# Antibody substitutions against a Bacteroidales ferredoxin

The target was a ferredoxin from Bacteroidales, a member of a family of small iron–sulfur electron carriers. The site in question spanned helices, strands and the loops around them.

Target sequence: MFWRKNKYVADIEEDKCVNCGLCVRICPHNALETAVIQGKKMTFINRPENCMGCARCVNICPTGAIKLIDRYC

Starting antibody Fv: VH: EVQLVESGGGLVQPGGSLRLSCAASGFTIGDSDIHWVRQAPGKGLEWVAYIYPDLGVTSYADSVKGRFTISADTSKNTAYLQMNSLRAEDTAVYYCARLDYGYYDDYEYDYWGQGTLVTVSS VL: DIQMTQSPSSLSASVGDRVTITCRASQSIYEYLAWYQQKPGKAPKLLIYSDGKLASGVPSRFSGSGSGTDFTLTISSLQPEDFATYYCQQVYRQPYTFGQGTKVEIK

A model of the two together, with the target as the first chain:
């Protein structure tokens, strides 16, 4: 069981992302996804409502592609 | 009961090497953030390195990059810090710690070992 | 790297005093700051995490506030066991840098 509490949600800077999937694997709330879309790997926040703003994905990202942004802004 | 026990500290000459161990009990290190934090005598805390063993992710402070290597053996539930090319400024008490950086409301996030002293002196 | 600057470096206070320690980050770390207490010869102990939450077993006289770049640890009525060194640590992005510490001494 979890609850929504956070002002912040993860956001991925596409230009810096190498689609390694580490952020997807580390997220305890299944907020992120790597998928192949039109033959290209893409990583994105698929379920922002699941994101608790814990910053684990920010920490694990090898290229610094992930930051926290204001939710709903 | 969660415990972390450091070992392997001692006296070493500049340019020498030591390997520190951090034996964990009461939790599995594979899915934990295991850190090394050091404190020079009379000085503040300095973050050194971390490992997330199940994903093989490591990171190092600039002051130790290229000289120190953090690793883990999940079958022994133990993390290691291999310290090479040691310098006088590496003299410190070295703590291992489980620091999960408590972003969740419901649990405590810090367990520290007792520390092990490394002295680098001619 | 995100630099953490604590103020003051040391202070002297009496039992019962209100004590305020500040920590400033060189860039926004949102609310992702931890405060630790350390007594001589001991490992640090977590006091405050996340957005000002008390760690288990920490007395309510400790409180943390702030977000972005400016953070404050307050001890509302200093007790004899509170004479120690206090550190902030940003826990937003590696490397997880500490402030230089604030020593709280008996007057």
């Amino acid at each position: 069981m979890f609850w929504r509490k956070n002002k912040y949600v993860a956001d991925i800077e596409e230009d810096k992302c190498v689609n390694c999937g580490l952020c997807v694997r580390i997220c305890p709330h299944n907020a992120l996804e790597t998928a192949v879309i039109q033959g290209k790997k893409m990583t994105f926040i698929n379920r922002p409502e699941n994101c608790m703003g814990c910053a684990r994905c920010v920490n694990i990202c090898p290229t610094g592609a992930i930051k926290l942004i204001d939710r709903y802004c | 009961e969660v415990q972390l026990v450091e070992s392997g500290g001692g006296l070493v000459q500049p340019g020498g090497s030591l390997r520190l161990s951090c034996a964990a009990s009461g939790f599995t290190i594979g899915d934990s953030d295991i850190h090394w934090v050091r404190q020079a005598p009379g000085k503040g805390l300095e973050w050194v390195a971390y490992i997330y063993p199940d994903l093989g992710v490591t990171s190092y402070a600039d002051s130790v990059k290229g000289r120190f290597t953090i690793s883990a053996d999940t079958s022994k539930n133990t993390a290691y810090l291999q310290m090479n090319s040691l310098r006088a400024e590496d003299t410190a008490v070295y703590y291992c710690a489980r620091l999960d950086y408590g972003y969740y409301d419901d649990y405590e996030y810090d367990y520290w070992g007792q520390g092990t002293l490394v002295t680098v002196s001619s | 790297d995100i630099q953490m600057t604590q103020s003051p470096s040391s202070l002297s206070a009496s039992v019962g005093d209100r004590v305020t320690i500040t920590c400033r980050a060189s860039q926004s770390i949102y609310e992702y700051l931890a405060w630790y207490q350390q007594k001589p010869g001991k490992a640090p102990k977590l006091l405050i995490y996340s957005d000002g939450k008390l760690a288990s077993g920490v007395p309510s006289r400790f409180s943390g506030s702030g977000s972005g770049t400016d953070f404050t640890l307050t001890i509302s009525s200093l007790q004899p066991e509170d004479f120690a060194t206090y550190y902030c640590q940003q826990v937003y992005r590696q490397p997880y840098t500490f402030g230089q510490g604030t020593k709280v001494e008996i007057k």

Antibody residues carry H: or L: for the heavy or light chain, numbered sequentially along each, and unprefixed residues belong to the target. Every structure and outcome here came from computational prediction, and none was measured at the bench. Each round modified the incumbent, the best design so far. The first incumbent was the starting Fv, which could not be placed reliably on the target.

## Round 1: H:D106T and L:Y30S

An aspartate in CDR-H3 and a tyrosine in CDR-L1, neither with assignable contacts, gave way to small hydroxyl side chains. The variant was a poorer predicted binder and was dropped. Its placement was also uncertain, leaving no structural explanation.

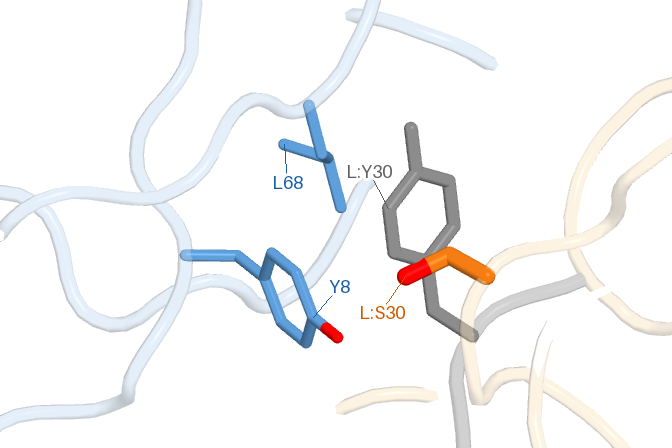
L:Y30S near target Tyr8 and Leu68, with the old side chain in gray, the new one in orange and target residues in blue. The close-ups each come from a single predicted structure, whose polar contacts are dashed; only those that persist from model to model count as bonds in the text.

## Round 2: H:D105N and L:Y92F

These substitutions removed a charge from CDR-H3 and a hydroxyl from CDR-L3, at positions with no known partners. Predicted affinity fell, and the starting design stayed. No dependable binding mode emerged to show why.

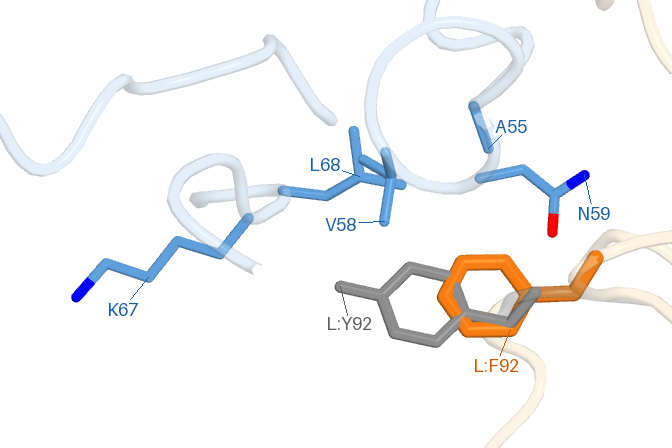
L:Y92F with target Val58, Asn59 and Leu68.

## Round 3: H:L55D and H:Y103L

H:Leu55 in CDR-H2 became acidic and H:Tyr103 in CDR-H3 became aliphatic; their original contacts were undefined. The pair was predicted to be deleterious and was discarded, with the complex still too uncertain to interpret.

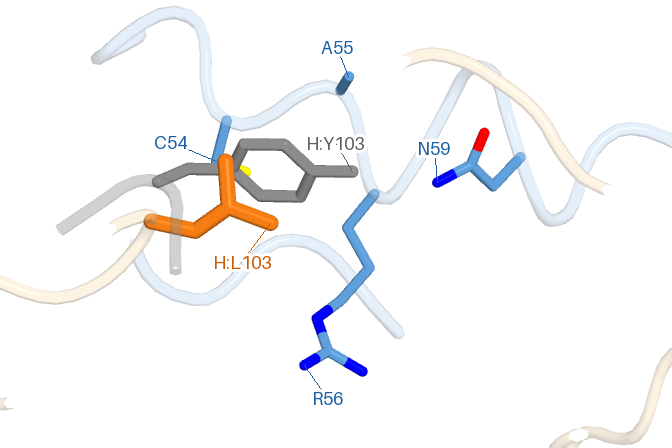
H:Y103L with target Cys54, Arg56 and Asn59.

## Round 4: H:Y52F and L:Y30W

Two tyrosines without established contacts, in CDR-H2 and CDR-L1, were exchanged for other aromatics. This gave a poorer predicted binder, again with no settled orientation, and the incumbent stood.

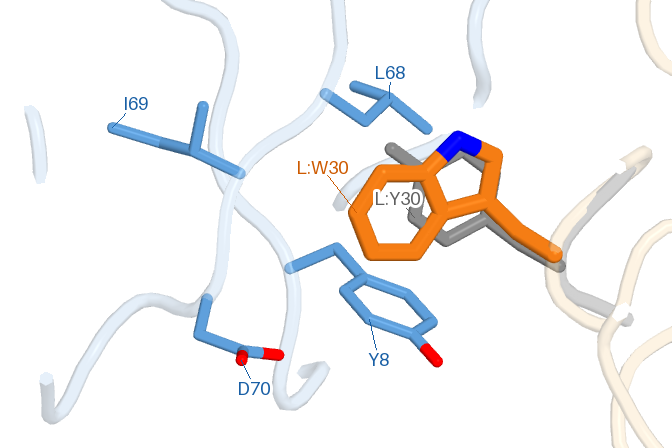
L:Y30W with target Tyr8, Leu68 and Ile69.

## Round 5: H:Y104M and L:Y32G

Methionine replaced H:Tyr104 and glycine replaced L:Tyr32, removing rings whose partners could not be identified. Predicted affinity declined, so neither was kept. The variant did not dock convincingly enough to suggest a cause.

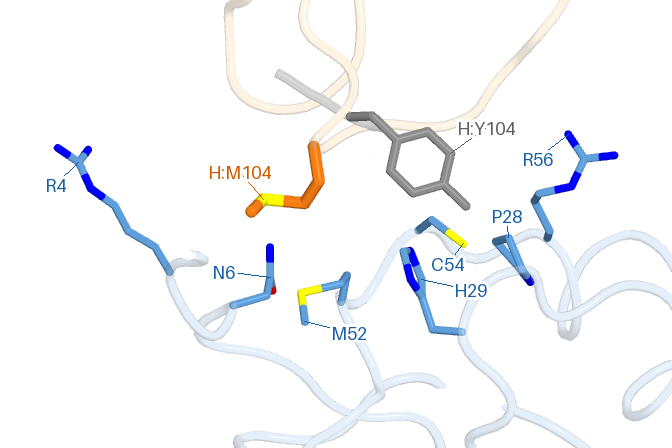
H:Y104M with target Pro28, His29 and Arg56.

## Round 6: L:Q94F and L:Y96W

Both substitutions added aromatic bulk to CDR-L3, where L:Gln94 and L:Tyr96 had no defined contacts. The modelled interface improved greatly, and the variant became the incumbent.

The Fv now had a credible position. L:Phe94 lay against Asn59 and Ile60 and shared a main-chain-to-main-chain hydrogen bond with Asn59, while L:Trp96 also rested on Asn59. The larger rings probably helped seat the loop on this helix, though their contributions could not be separated.

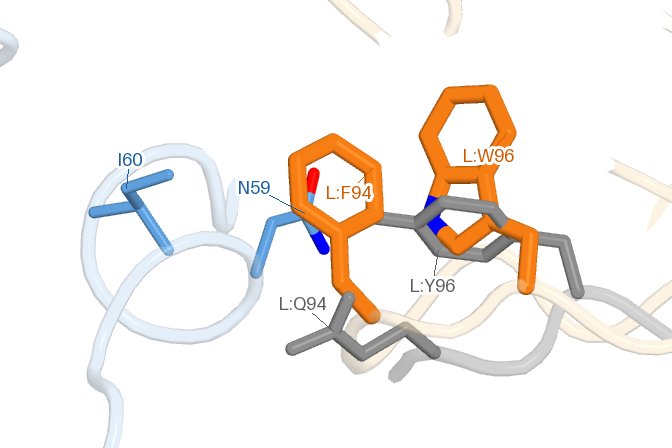
L:Q94F and L:Y96W with target Asn59 and Ile60.

## Round 7: H:D33Y and H:Y103T

H:Asp33 in CDR-H1 formed a salt bridge with Arg56, and H:Tyr103 grazed Asn6, Tyr8 and Met52 through Cys54. With tyrosine and threonine in their places, predicted affinity fell sharply, and the pair was rejected.

The Fv lost its defined placement. Removing the countercharge to Arg56 was the likeliest cause, although the missing CDR-H3 ring may have contributed.

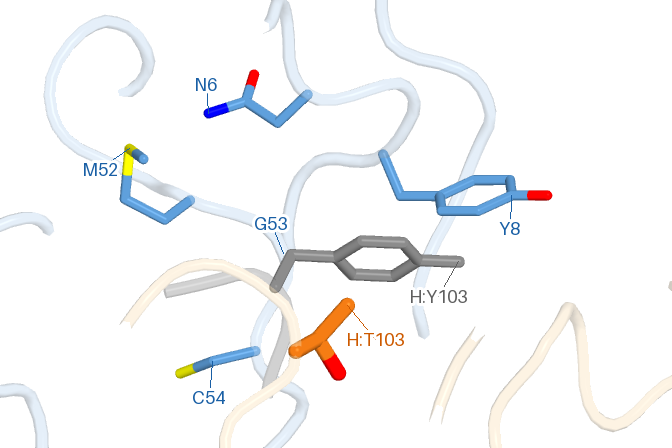
H:Y103T with target Asn6, Tyr8, Met52 and Cys54.

## Round 8: H:Y50I and L:Y32D

H:Tyr50 only brushed Ile26 and Arg56, whereas L:Tyr32 packed against Tyr8, Ala55 and Leu68 and hydrogen-bonded to the Gly53 backbone. The variant was a much poorer predicted binder and was set aside.

Its orientation was no longer reliable. A carboxylate may have been costly beside that largely nonpolar patch, but the heavy-chain substitution could also have been responsible.

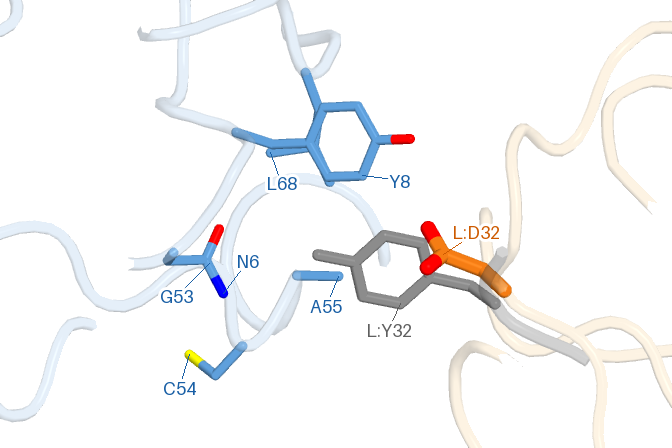
L:Y32D, superposed on the earlier design's pose, with target Tyr8, Gly53, Ala55 and Leu68.

## Round 9: L:E31N and L:Y32Q

Neutral amides replaced L:Glu31, which paired with Lys7 and leaned on Tyr8, and L:Tyr32, the partner of Gly53. Predicted affinity rose, and both were carried forward.

The Fv shifted. L:Asn31 kept Tyr8 without the salt bridge, and L:Gln32 retained the Gly53 bond and packing on Ala55 and Leu68. The L:Arg93 backbone gained a bond to Asn59, the L:Phe94 bond rearranged, and CDR-H2 contacts changed around Arg25 and Ile26. Glutamine plausibly preserved an uncharged hydrogen-bond donor while letting the loops resettle.

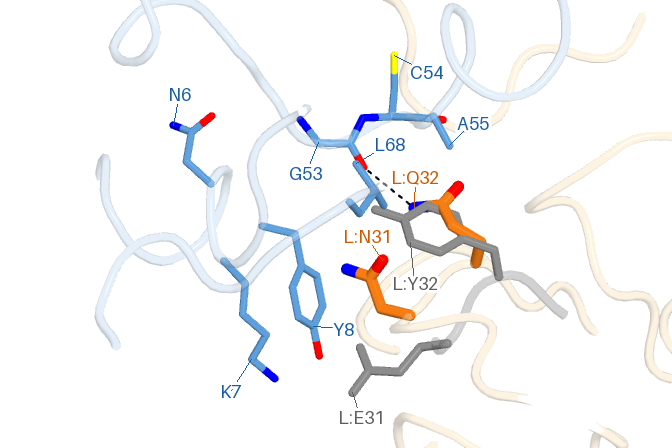
L:E31N and L:Y32Q with target Lys7, Tyr8, Gly53 and Leu68.

## Round 10: H:Y52L, H:E108D, L:Y30F and L:V91T

H:Tyr52 rested on Ile26, and H:Glu108 had no lasting target contact. L:Tyr30 lay against Tyr8 and Leu68, bonding to the Leu68 backbone, while the L:Val91 main chain bonded to Asn59. Together the substitutions were predicted to be beneficial, giving a new incumbent.

L:Phe30 kept the packing without the hydrogen bond, and L:Thr91 kept its bond. H:Leu52 merely skimmed Ile26 and Arg56, and H:Asp108 stayed clear. Some packing was lost elsewhere, so the contacts did not explain the gain.

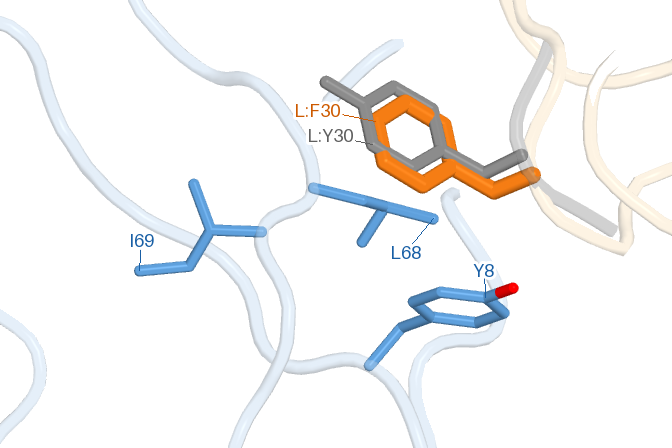
L:Y30F with target Tyr8, Leu68 and Ile69.

## Round 11: L:R93S and L:F94Y

L:Arg93 lay along Val58 and reached the Ile66 backbone with a hydrogen bond. L:Phe94 covered Asn59, to which both residues bonded through their main chains. The modelled interface deteriorated badly, and the incumbent was retained.

L:Tyr94 reproduced the phenylalanine's contacts, but L:Ser93 only grazed Asn59. That pointed to the loss of arginine, whose reach serine cannot match.

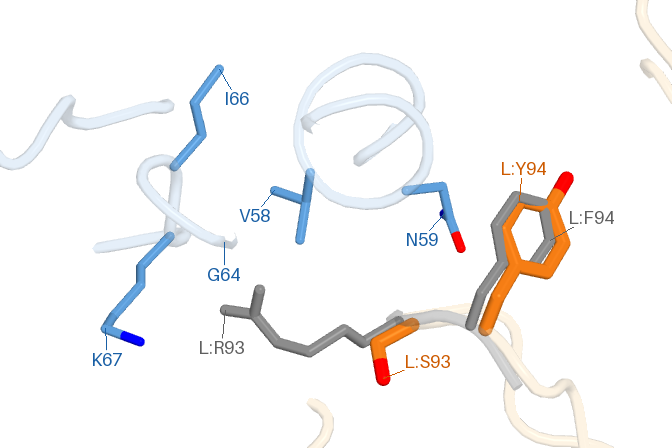
L:R93S and L:F94Y with target Val58, Asn59 and Ile66.

## Round 12: H:Y104Q, L:D51T, L:T91L and L:R93I

H:Tyr104 sat on Pro28 and hydrogen-bonded to Arg56, while L:Asp51 in CDR-L2 lightly touched Asn6. L:Thr91 bonded to Asn59, and L:Arg93 engaged Val58, Asn59 and Ile66. A large fall in predicted affinity ruled this set out.

H:Gln104 kept Pro28 but lost Arg56, L:Thr51 made no stable contact, and L:Leu91 kept the backbone bond. L:Ile93 lost its hydrogen bonds and scarcely met Val58 and Asn59. The missing polar interactions at L:93 and H:104 were plausible causes.

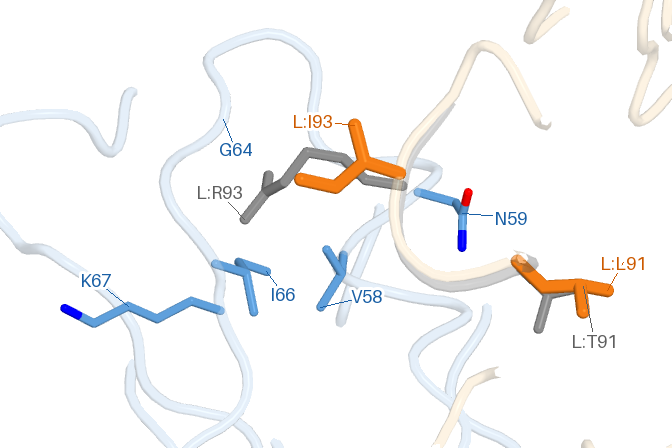
L:R93I and L:T91L with target Val58, Asn59 and Ile66.

## Round 13: H:D31Y and H:Y103E

H:Asp31 made only glancing contact with Arg56. H:Tyr103 by now packed against Cys54 and Arg56, its backbone bonding to His29. The substitutions were predicted to be deleterious and were not adopted.

H:Tyr31 had no steady partner. H:Glu103 kept His29 and Cys54 but traded Arg56 for Met52. Despite added packing on Ile26, the bonds from H:Tyr104 to Arg56 and from L:Arg93 to Asn59 disappeared, suggesting a disturbance that spread across the interface.

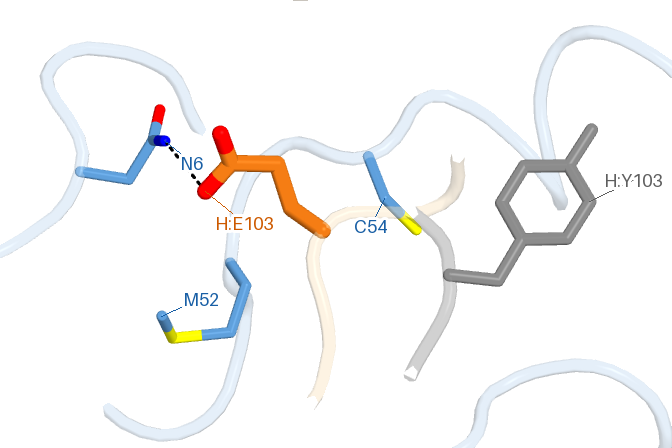
H:Y103E, with the old binder superposed on the new pose, near target Asn6, Met52 and Cys54.

## Round 14: H:V57I and L:N31D

H:Val57 in CDR-H2 contacted Leu22 and Ile60, and L:Asn31 leaned on Tyr8. These conservative substitutions were predicted to be roughly neutral, so the incumbent stayed.

Both new residues kept the same partners. The hydrophobic patch apparently had room for an extra carbon, and the acid at L:31 did not restore the Lys7 salt bridge.

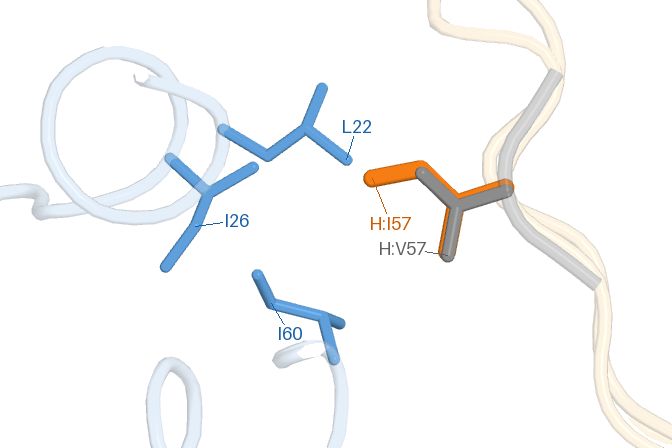
H:V57I with target Leu22, Ile26 and Ile60.

## Round 15: L:F30Y and L:W96Y

The original tyrosines returned in place of L:Phe30, which lay on Tyr8 and Leu68, and L:Trp96, which hydrogen-bonded to Asn59. The result was a far poorer predicted binder and was discarded.

L:Tyr30 regained its bond to the Leu68 backbone, and L:Tyr96 both bonded to and packed against Asn59, but L:Thr91 lost its Asn59 bond. Tryptophan may have supported the shape of CDR-L3, although neither reversion was tested alone.

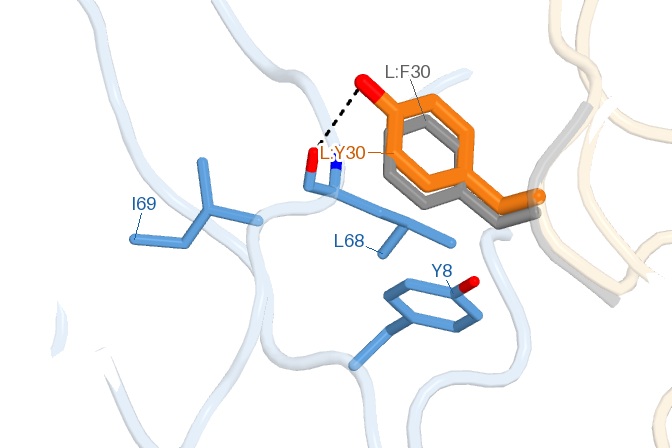
L:F30Y with target Tyr8, Leu68 and Ile69.

## Round 16: L:F30I and L:F94R

These substitutions removed the ring of L:Phe30 from Tyr8 and Leu68, and that of L:Phe94 from Asn59. Predicted affinity dropped, and both phenylalanines were retained.

L:Ile30 kept the same partners and L:Arg94 even added a bond to the Asn59 backbone, but neighbouring L:Arg93 lost its Asn59 bond. Flat rings may have fitted these surfaces better, since extra packing elsewhere did not compensate.

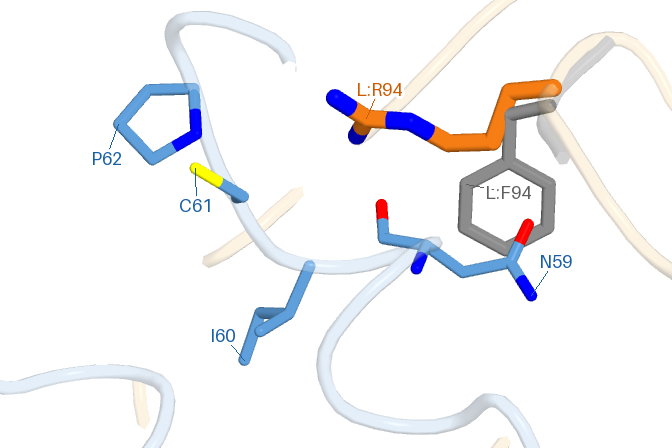
L:F94R with target Asn59, Ile60 and Pro62.

## Round 17: H:Y104K and L:Y92E

Charged residues replaced H:Tyr104, the partner of Pro28 and Arg56, and L:Tyr92, which covered Val58 and Leu68 and bonded to Asn59 and the Leu68 backbone. The pair was predicted to be strongly deleterious and was rejected.

H:Lys104 only brushed His29. L:Glu92 kept just its main-chain bond to Asn59, and L:Arg93 and L:Phe94 lost hydrogen bonds too. The L:Tyr92 ring had probably braced the loop, while lysine may have been unwelcome near Arg56.

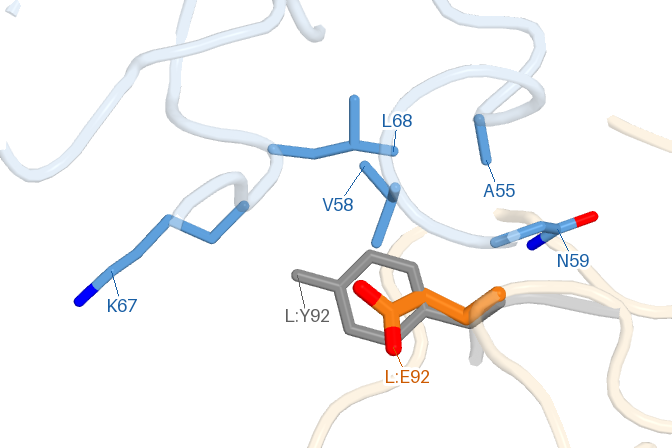
L:Y92E with target Val58, Asn59 and Leu68.

## Round 18: H:L52V, L:D51N, L:R93N and L:F94Q

H:Leu52 skimmed Ile26 and Arg56, and L:Asp51 grazed Asn6. L:Arg93 engaged Val58, Asn59 and Ile66, with L:Phe94 also on Asn59. The modelled interface deteriorated markedly, leaving the incumbent in place.

H:Val52 remained marginal and L:Asn51 had no steady contact. L:Asn93 kept Val58 but lost its hydrogen bonds, while L:Gln94 bonded to Asn59 without packing on it. As in rounds 11 and 12, shortening L:93 was a likely contributor.

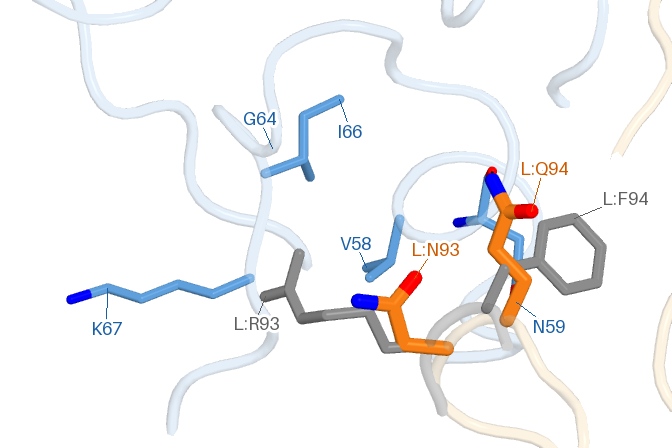
L:R93N and L:F94Q with target Val58, Asn59 and Ile66.

## The resulting design

The best design overall came from round 10 and carried H:Y52L, H:E108D, L:Y30F, L:E31N, L:Y32Q, L:V91T, L:Q94F and L:Y96W. It was a far better predicted binder than the start, with a confidently modelled interface.

Final sequence: VH: EVQLVESGGGLVQPGGSLRLSCAASGFTIGDSDIHWVRQAPGKGLEWVAYILPDLGVTSYADSVKGRFTISADTSKNTAYLQMNSLRAEDTAVYYCARLDYGYYDDYDYDYWGQGTLVTVSS VL: DIQMTQSPSSLSASVGDRVTITCRASQSIFNQLAWYQQKPGKAPKLLIYSDGKLASGVPSRFSGSGSGTDFTLTISSLQPEDFATYYCQQTYRFPWTFGQGTKVEIK

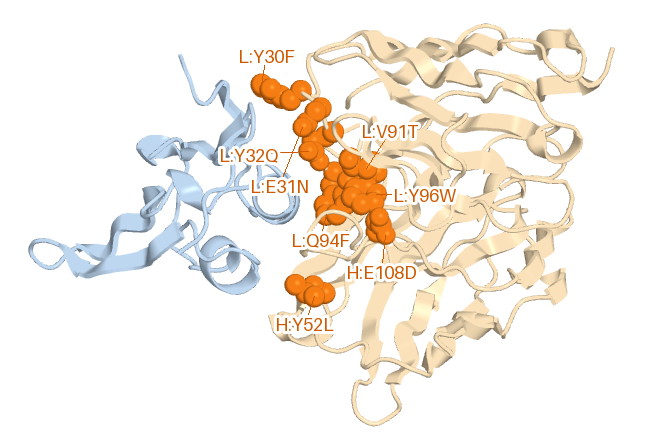
The final complex, with the target in pale blue, the antibody in pale orange and side chains that differ from the start as orange spheres.

## What this target wanted from a binder

The predictions favored a CDR-L3 organized around Asn59, with hydrogen bonds from the backbone of L:91 through L:94 and from L:Trp96. The preferred side chains were tyrosine at L:92 against Val58 and Leu68, arginine at L:93 reaching the Ile66 backbone, and phenylalanine at L:94. In CDR-L1, they favored phenylalanine at L:30 on Tyr8 and Leu68, and a neutral donor at L:32 for Gly53, while L:31 accepted asparagine or aspartate.

In the heavy chain, the favored arrangement surrounded Arg56 with an acid at H:33 and tyrosines at H:103 and H:104. H:Tyr50, H:Leu55 and a branched aliphatic residue at H:57 covered the patch around Leu22 and Ile60.

Because substitutions always came in groups, these preferences remained inferences. The predictions argued against shortening L:Arg93, removing the countercharge to Arg56, or replacing packed aromatics with charged residues. They also gave no reason to trade a well-seated CDR-L3 for an additional hydrogen bond.